# Antibody Fv design against a bacterial 4Fe-4S ferredoxin

A glutamate met by arginines from both antibody chains marked the binding site on the target, a bacterial 4Fe-4S ferredoxin, the delta subunit of 2-oxoglutarate ferredoxin oxidoreductase. None of these antibodies was made or assayed; all structures and binding effects were predicted.

Target: MKGTAAQATGRIEIDFERCKACELCVPACPKTCIEMGKGINRQGYAAAVFARPGDCTGCAICAEFCPDVCIRVWR

Starting Fv: VH: QVQLVQSGAEVKKPGSSVKVSCKASGYTSKHDTFSWVRQAPGQGLEWMGRIIAIRGYTNYAQKFQGRVTITADKSTSTAYMELSSLRSEDTAVYYCARNDYGYYYYHGMDYWGQGTTVTVSS VL: QSVLTQPPSASGTPGQRVTISCSGSSSNSNIGKLNWYQQLPGTAPKLLIYDNNKRLRGVPDRFSGSKSGTSASLAISGLQSEDEADYYCAARLTSLRTDVFGGGIKLTVL

H: and L: denote the antibody's heavy and light chains, and residues without a prefix belong to the target. Numbering is sequential along each chain and follows no antibody scheme.

In the starting model, the glutamate, E23, formed salt bridges with H:R50 and L:R92 and a hydrogen bond with H:Y57. CDR-H1 and CDR-H2 covered a nonpolar patch of L24, P27 and F65, while CDR-H3 and the light chain met Y45. Each candidate was made from and compared with the parent sequence, the best design up to that point.

1. H:I54E/H:Y106W was predicted to bind far worse and was discarded. H:I54 had rested on P27 and F65, and H:Y106 on Y45. A carboxylate would plausibly suit the nonpolar patch poorly, but the candidate could not be placed reliably on the target, so the cause remained uncertain.

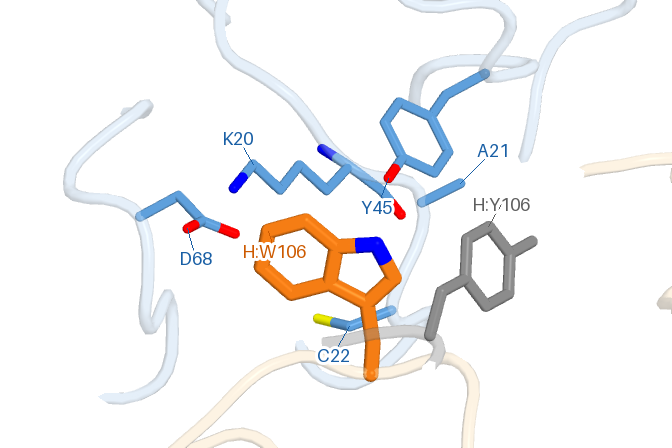
H:Y106W overlaid on the parent's pose near K20, C22 and Y45, with the old side chain gray, the new one orange and target residues blue. The close-ups each come from a single predicted structure, whose polar contacts are dashed; some don't hold up in repeat predictions, and the text doesn't count them.

2. H:R55H/H:Y106V greatly underperformed in silico, and the parent sequence stayed. H:R55 had lain along P27 and P30 and hydrogen-bonded to the P27 backbone, while H:Y106 had touched Y45. The shorter replacements may have fallen short of these partners, though no dependable binding geometry emerged to show it.

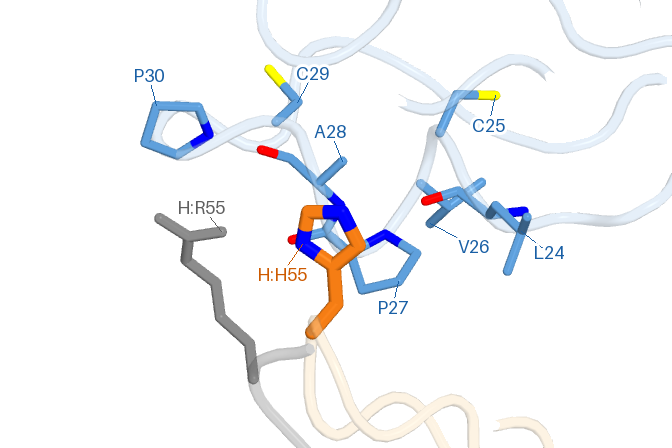
H:R55H overlaid on the parent's pose near P27, A28 and P30.

3. H:Y57R/H:G102A/H:Y105T was far less likely to bind, by the model, and was dropped. It removed the tyrosines covering E23, V26 and P27 (H:Y57) and K20 and C22 (H:Y105); H:G102 had only grazed P67. Lost aromatic packing was a reasonable explanation, but the new complex was too uncertain to interpret.

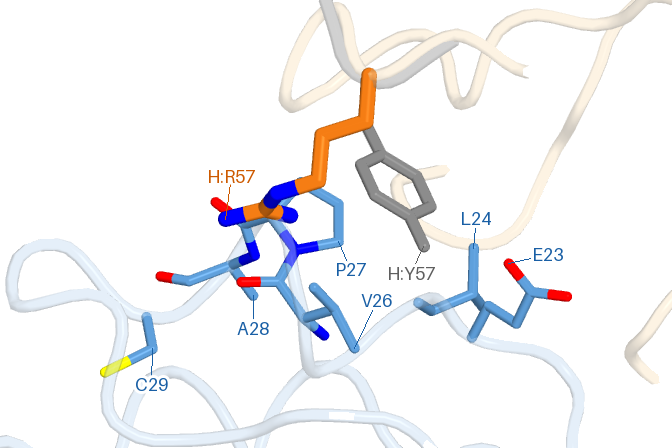
H:Y57R overlaid on the parent's pose near E23, V26 and P27.

4. With H:Y101L/L:K33M, predicted binding was improved, and this became the parent sequence. L:M33 gave up the lysine's hydrogen bond to the Q43 backbone and lay against G44 and Y45, where an uncharged, flexible side chain may have suited the ring. H:L101 lost the tyrosine's hold on C22 and L24. Elsewhere, H:Y103 reached P67 and H:Y106 reached C22, while H:K30 left F65 and H:Y57 left E23. These mixed changes did not clearly explain the gain.

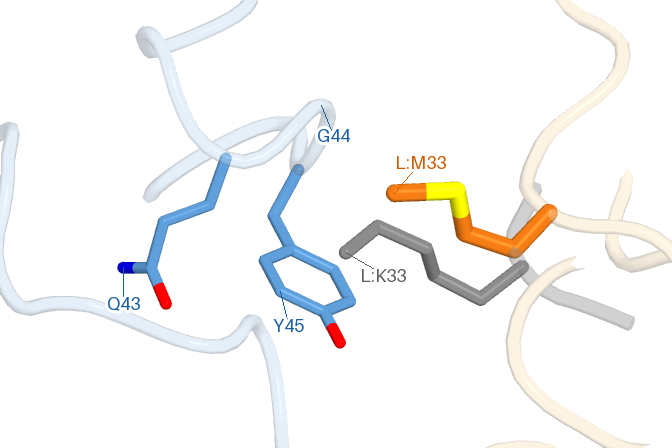
L:K33M beside Q43, G44 and Y45.

5. H:K30R/H:I54Y/L:T94N outperformed the parent sequence in silico and replaced it. H:R30 settled on F65, where the lysine had no longer held a stable contact. H:Y54 kept P27 and F65 and added A28, L:N94 added I40 to its contact with A46, and H:Y57 regained its hydrogen bond to E23. Broader coverage of nonpolar surface probably helped, although no substitution could be credited alone.

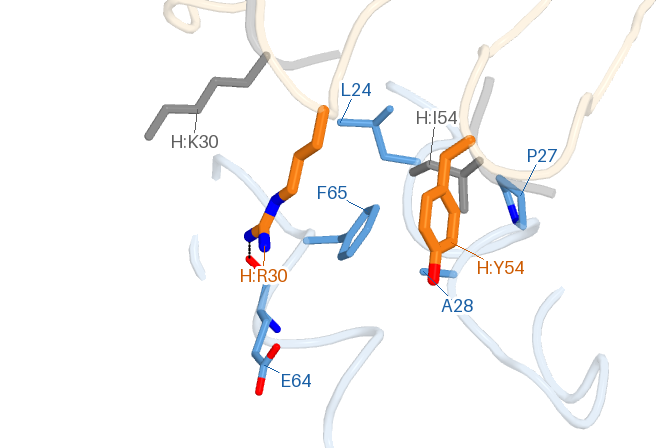
H:I54Y and H:K30R with P27, A28, E64 and F65.

6. H:H31K/H:Y106K was predicted to bind better, and both substitutions were carried forward. H:H31 had touched L24 and F65; the longer lysine kept F65 and donated a hydrogen bond to the E64 backbone. Neither residue at H:106 engaged the target consistently, but the neighboring H:Y105 backbone gained a hydrogen bond to D68. The new polar contacts may have accounted for the improvement.

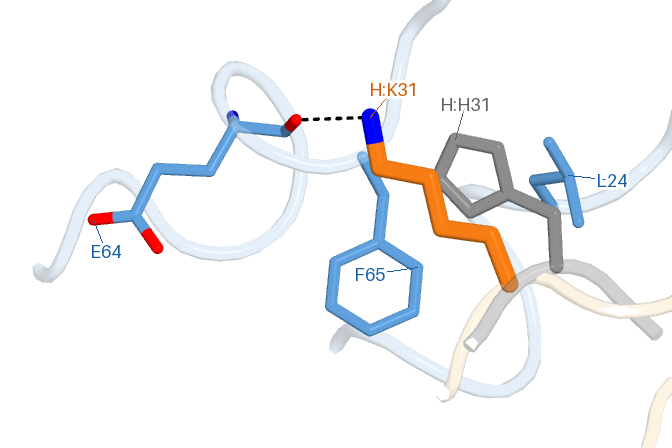
H:H31K beside L24, E64 and F65.

7. H:R50M/H:R55F reduced predicted binding and was not kept. Methionine could not maintain the H:R50 salt bridge to E23. H:F55 lay on P27, A28 and F65, but lacked the arginine's contact with P30 and its hydrogen bond to the P27 backbone. H:I52 and H:Y54 also lost packing, and a new bridge from L:R97 to E23 apparently failed to compensate.

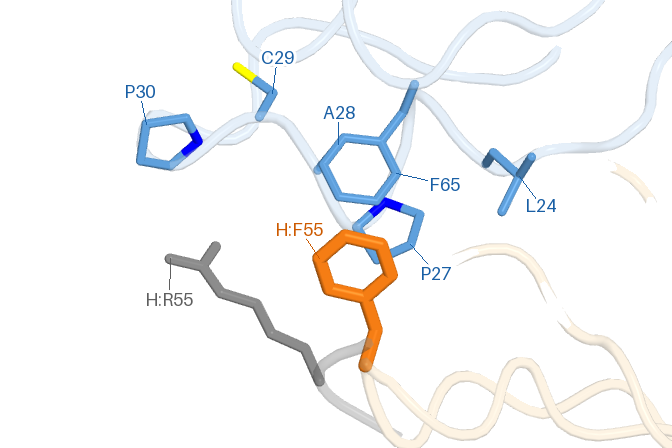
H:R55F among P27, A28, P30 and F65.

8. L:N30G/L:M33D underperformed in silico, leaving the parent sequence in place. L:D33 lost the methionine's contact with Q43 but added a salt bridge to K20 and a side-chain hydrogen bond to Y45. L:30 remained peripheral. Meanwhile, H:Y105 lost its backbone hydrogen bonds to K20 and D68, and L:N94 left I40. Those losses, or the cost of desolvating aspartate, may have outweighed the new bonds.

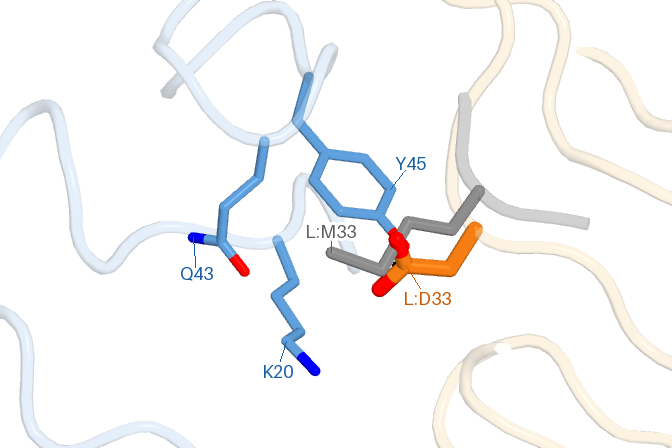
L:M33D with K20, Q43 and Y45.

9. H:H107R/L:M33K was less likely to bind, by the model, and was set aside. H:H107 had hydrogen-bonded to the K20 backbone and leaned on Y45, whereas arginine only brushed this area. L:K33 retained just its packing on Y45. The L:D51 salt bridge to K20 and the H:Y105 backbone bonds also disappeared, suggesting that extra positive charge unsettled the network around K20.

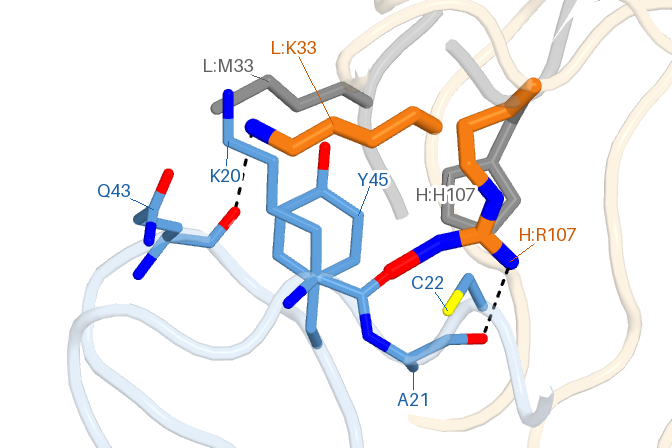
H:H107R and L:M33K near K20, C22, Q43 and Y45.

10. For H:R55L/H:Y105H/L:N94M, predicted binding was sharply reduced, and none of the substitutions was retained. H:L55 stayed on P27 without the arginine's hydrogen bond. H:H105 bonded to D68 but lost the tyrosine's main-chain bonds to K20 and D68. L:M94 touched only A46, giving up I40, Y45 and hydrogen bonds to the G44 and A46 backbones. The likely common cost was the loss of hydrogen bonds involving backbone atoms.

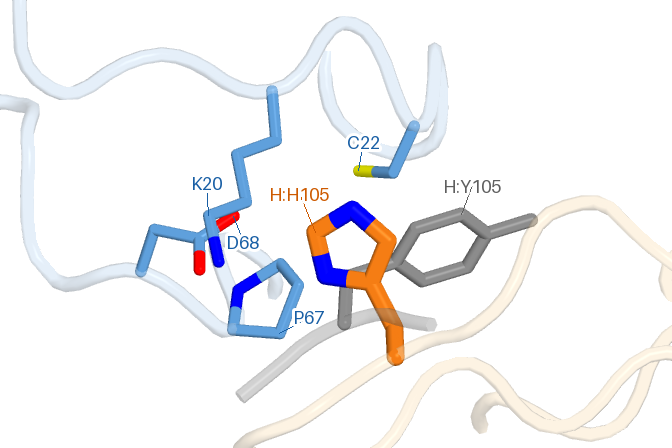
H:Y105H with K20, C22, P67 and D68.

11. H:R30W/H:Y104F left predicted binding essentially unchanged, so the parent sequence stood. H:W30 kept contact with F65 but lost the arginine's salt bridge to E64. H:F104 rested on D68, which the tyrosine had only skimmed. Either the bridge mattered little or the changes offset each other.

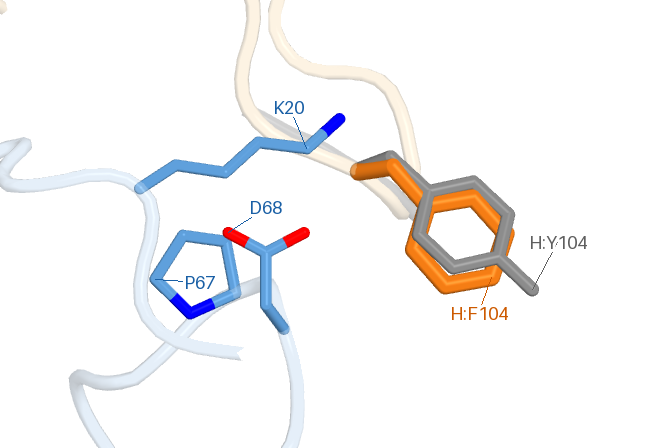
H:Y104F near K20, P67 and D68.

12. H:Y54R/L:R97K was predicted to bind much worse and was discarded. H:R54 kept F65 but no longer covered P27 and A28. L:K97 preserved the packing on E23 and M36, and H:N59 gained a hydrogen bond to E23. Exchanging a ring for a charge on the nonpolar patch thus seemed the likelier cause, though it was not tested alone.

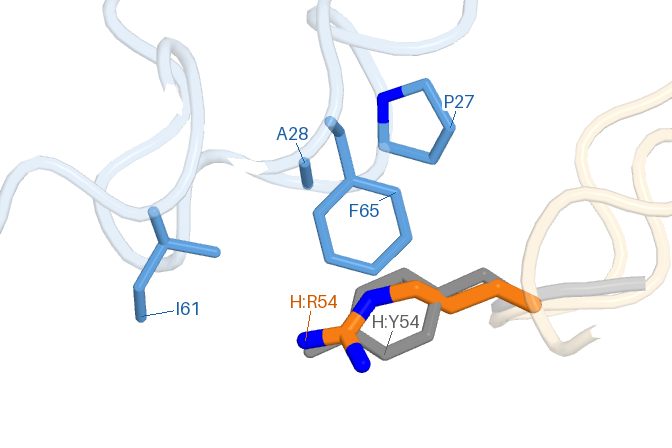
H:Y54R beside P27, A28 and F65.

13. H:I52W/H:Y54I/H:Y104V underperformed in silico and was not adopted. H:W52 held E23 and L24 but lost P27, H:I54 reached the same residues as the tyrosine, and H:V104 shed only marginal contacts. The H:R50 bridge to E23 and the H:Y105 bond to K20 both broke. The bulky indole may have crowded the surroundings of E23.

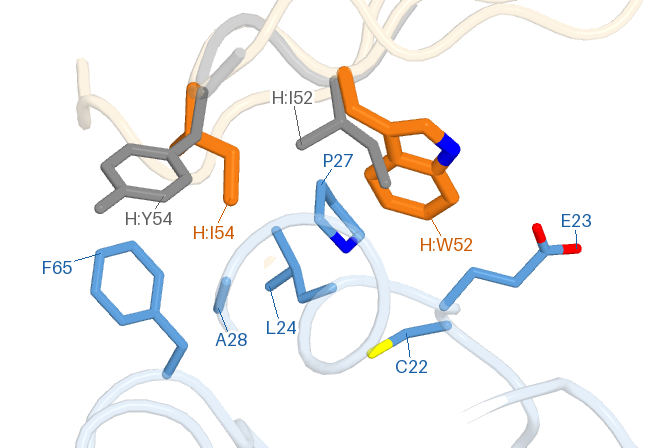
H:I52W and H:Y54I with E23, L24, P27 and F65.

14. H:I52R/H:Y57R made binding far less likely, by the model, and the parent sequence was kept. H:R52 formed a salt bridge with E23 but abandoned L24 and P27. H:R57 touched only P27, losing V26 and the hydrogen bond to E23. More positive charge around an already paired glutamate seemed a poor trade for that packing.

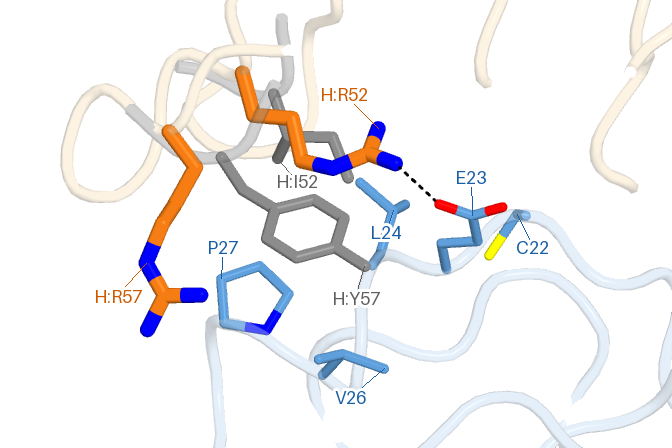
H:I52R and H:Y57R with E23, L24, V26 and P27.

15. With H:H107R/L:I31N, predicted binding was greatly reduced, and the candidate was dropped. Arginine again lost the histidine's bond to the K20 backbone and its packing on Y45, and H:Y105 again lost its bonds to K20 and D68. The repetition pointed to H:H107 as a support for CDR-H3. L:I31 had merely grazed G44, so the contacts did not explain why the drop exceeded that of candidate 9.

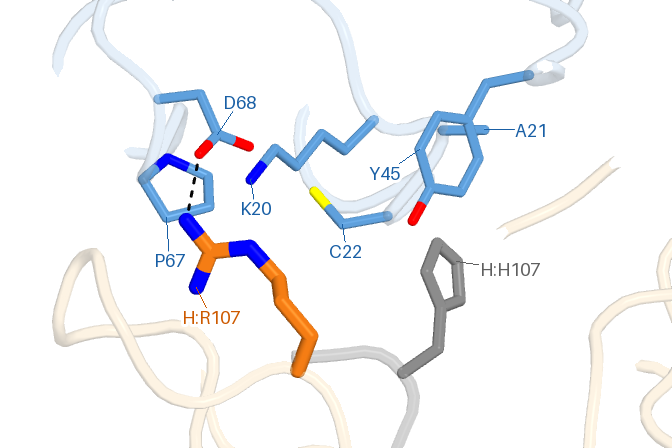
H:H107R near K20, Y45 and D68.

16. H:Y103V/L:N30F performed about as well as the parent sequence in silico and did not replace it. H:103 made only glancing contact with P67 before and after, and neither residue at L:30 held the target steadily. Both positions appeared to lie at a tolerant edge of the interface.

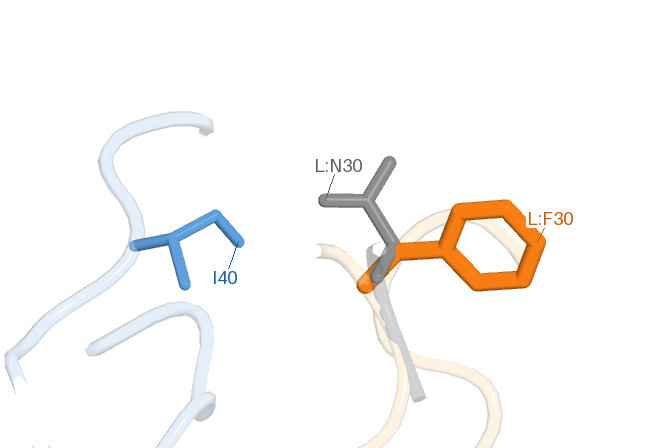
L:N30F with I40.

Candidate 6 was the best design overall and was predicted to bind far better than the starting Fv. It carried H:K30R/H:H31K/H:I54Y/H:Y101L/H:Y106K/L:K33M/L:T94N.

Final Fv: VH: QVQLVQSGAEVKKPGSSVKVSCKASGYTSRKDTFSWVRQAPGQGLEWMGRIIAYRGYTNYAQKFQGRVTITADKSTSTAYMELSSLRSEDTAVYYCARNDLGYYYKHGMDYWGQGTTVTVSS VL: QSVLTQPPSASGTPGQRVTISCSGSSSNSNIGMLNWYQQLPGTAPKLLIYDNNKRLRGVPDRFSGSKSGTSASLAISGLQSEDEADYYCAARLNSLRTDVFGGGIKLTVL

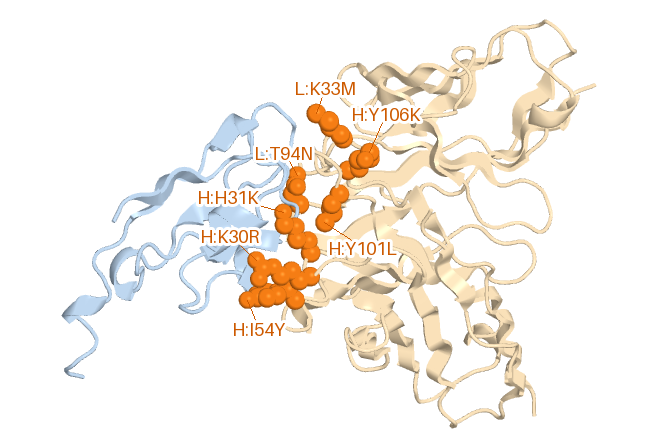
The final complex, with the target pale blue, the antibody pale orange and side chains that differ from the start as orange spheres.

Around E23, the predictions favored arginines at H:50 and L:92 and a hydrogen-bonding tyrosine at H:57. On the adjacent patch of L24, P27, A28 and F65, they favored a compact aliphatic side chain at H:52 and an aromatic one at H:54. Long basic side chains suited the rim, where H:R55 and H:K31 reached the backbones of P27 and E64.

Around K20 and Y45, the favored arrangement was tyrosine at H:105, histidine at H:107, aspartate at L:51, uncharged methionine at L:33 and asparagine at L:94 to bond with the target backbone. H:30, H:103, H:104 and L:30 appeared more permissive.

The predictions disfavored charge at H:52 or H:54, bulk at H:52, arginine at H:57 or H:107, and substitutions that sacrificed the backbone hydrogen bonds around K20 and P27, even when a new salt bridge appeared. Because every candidate combined substitutions, these preferences for single positions remained inferences.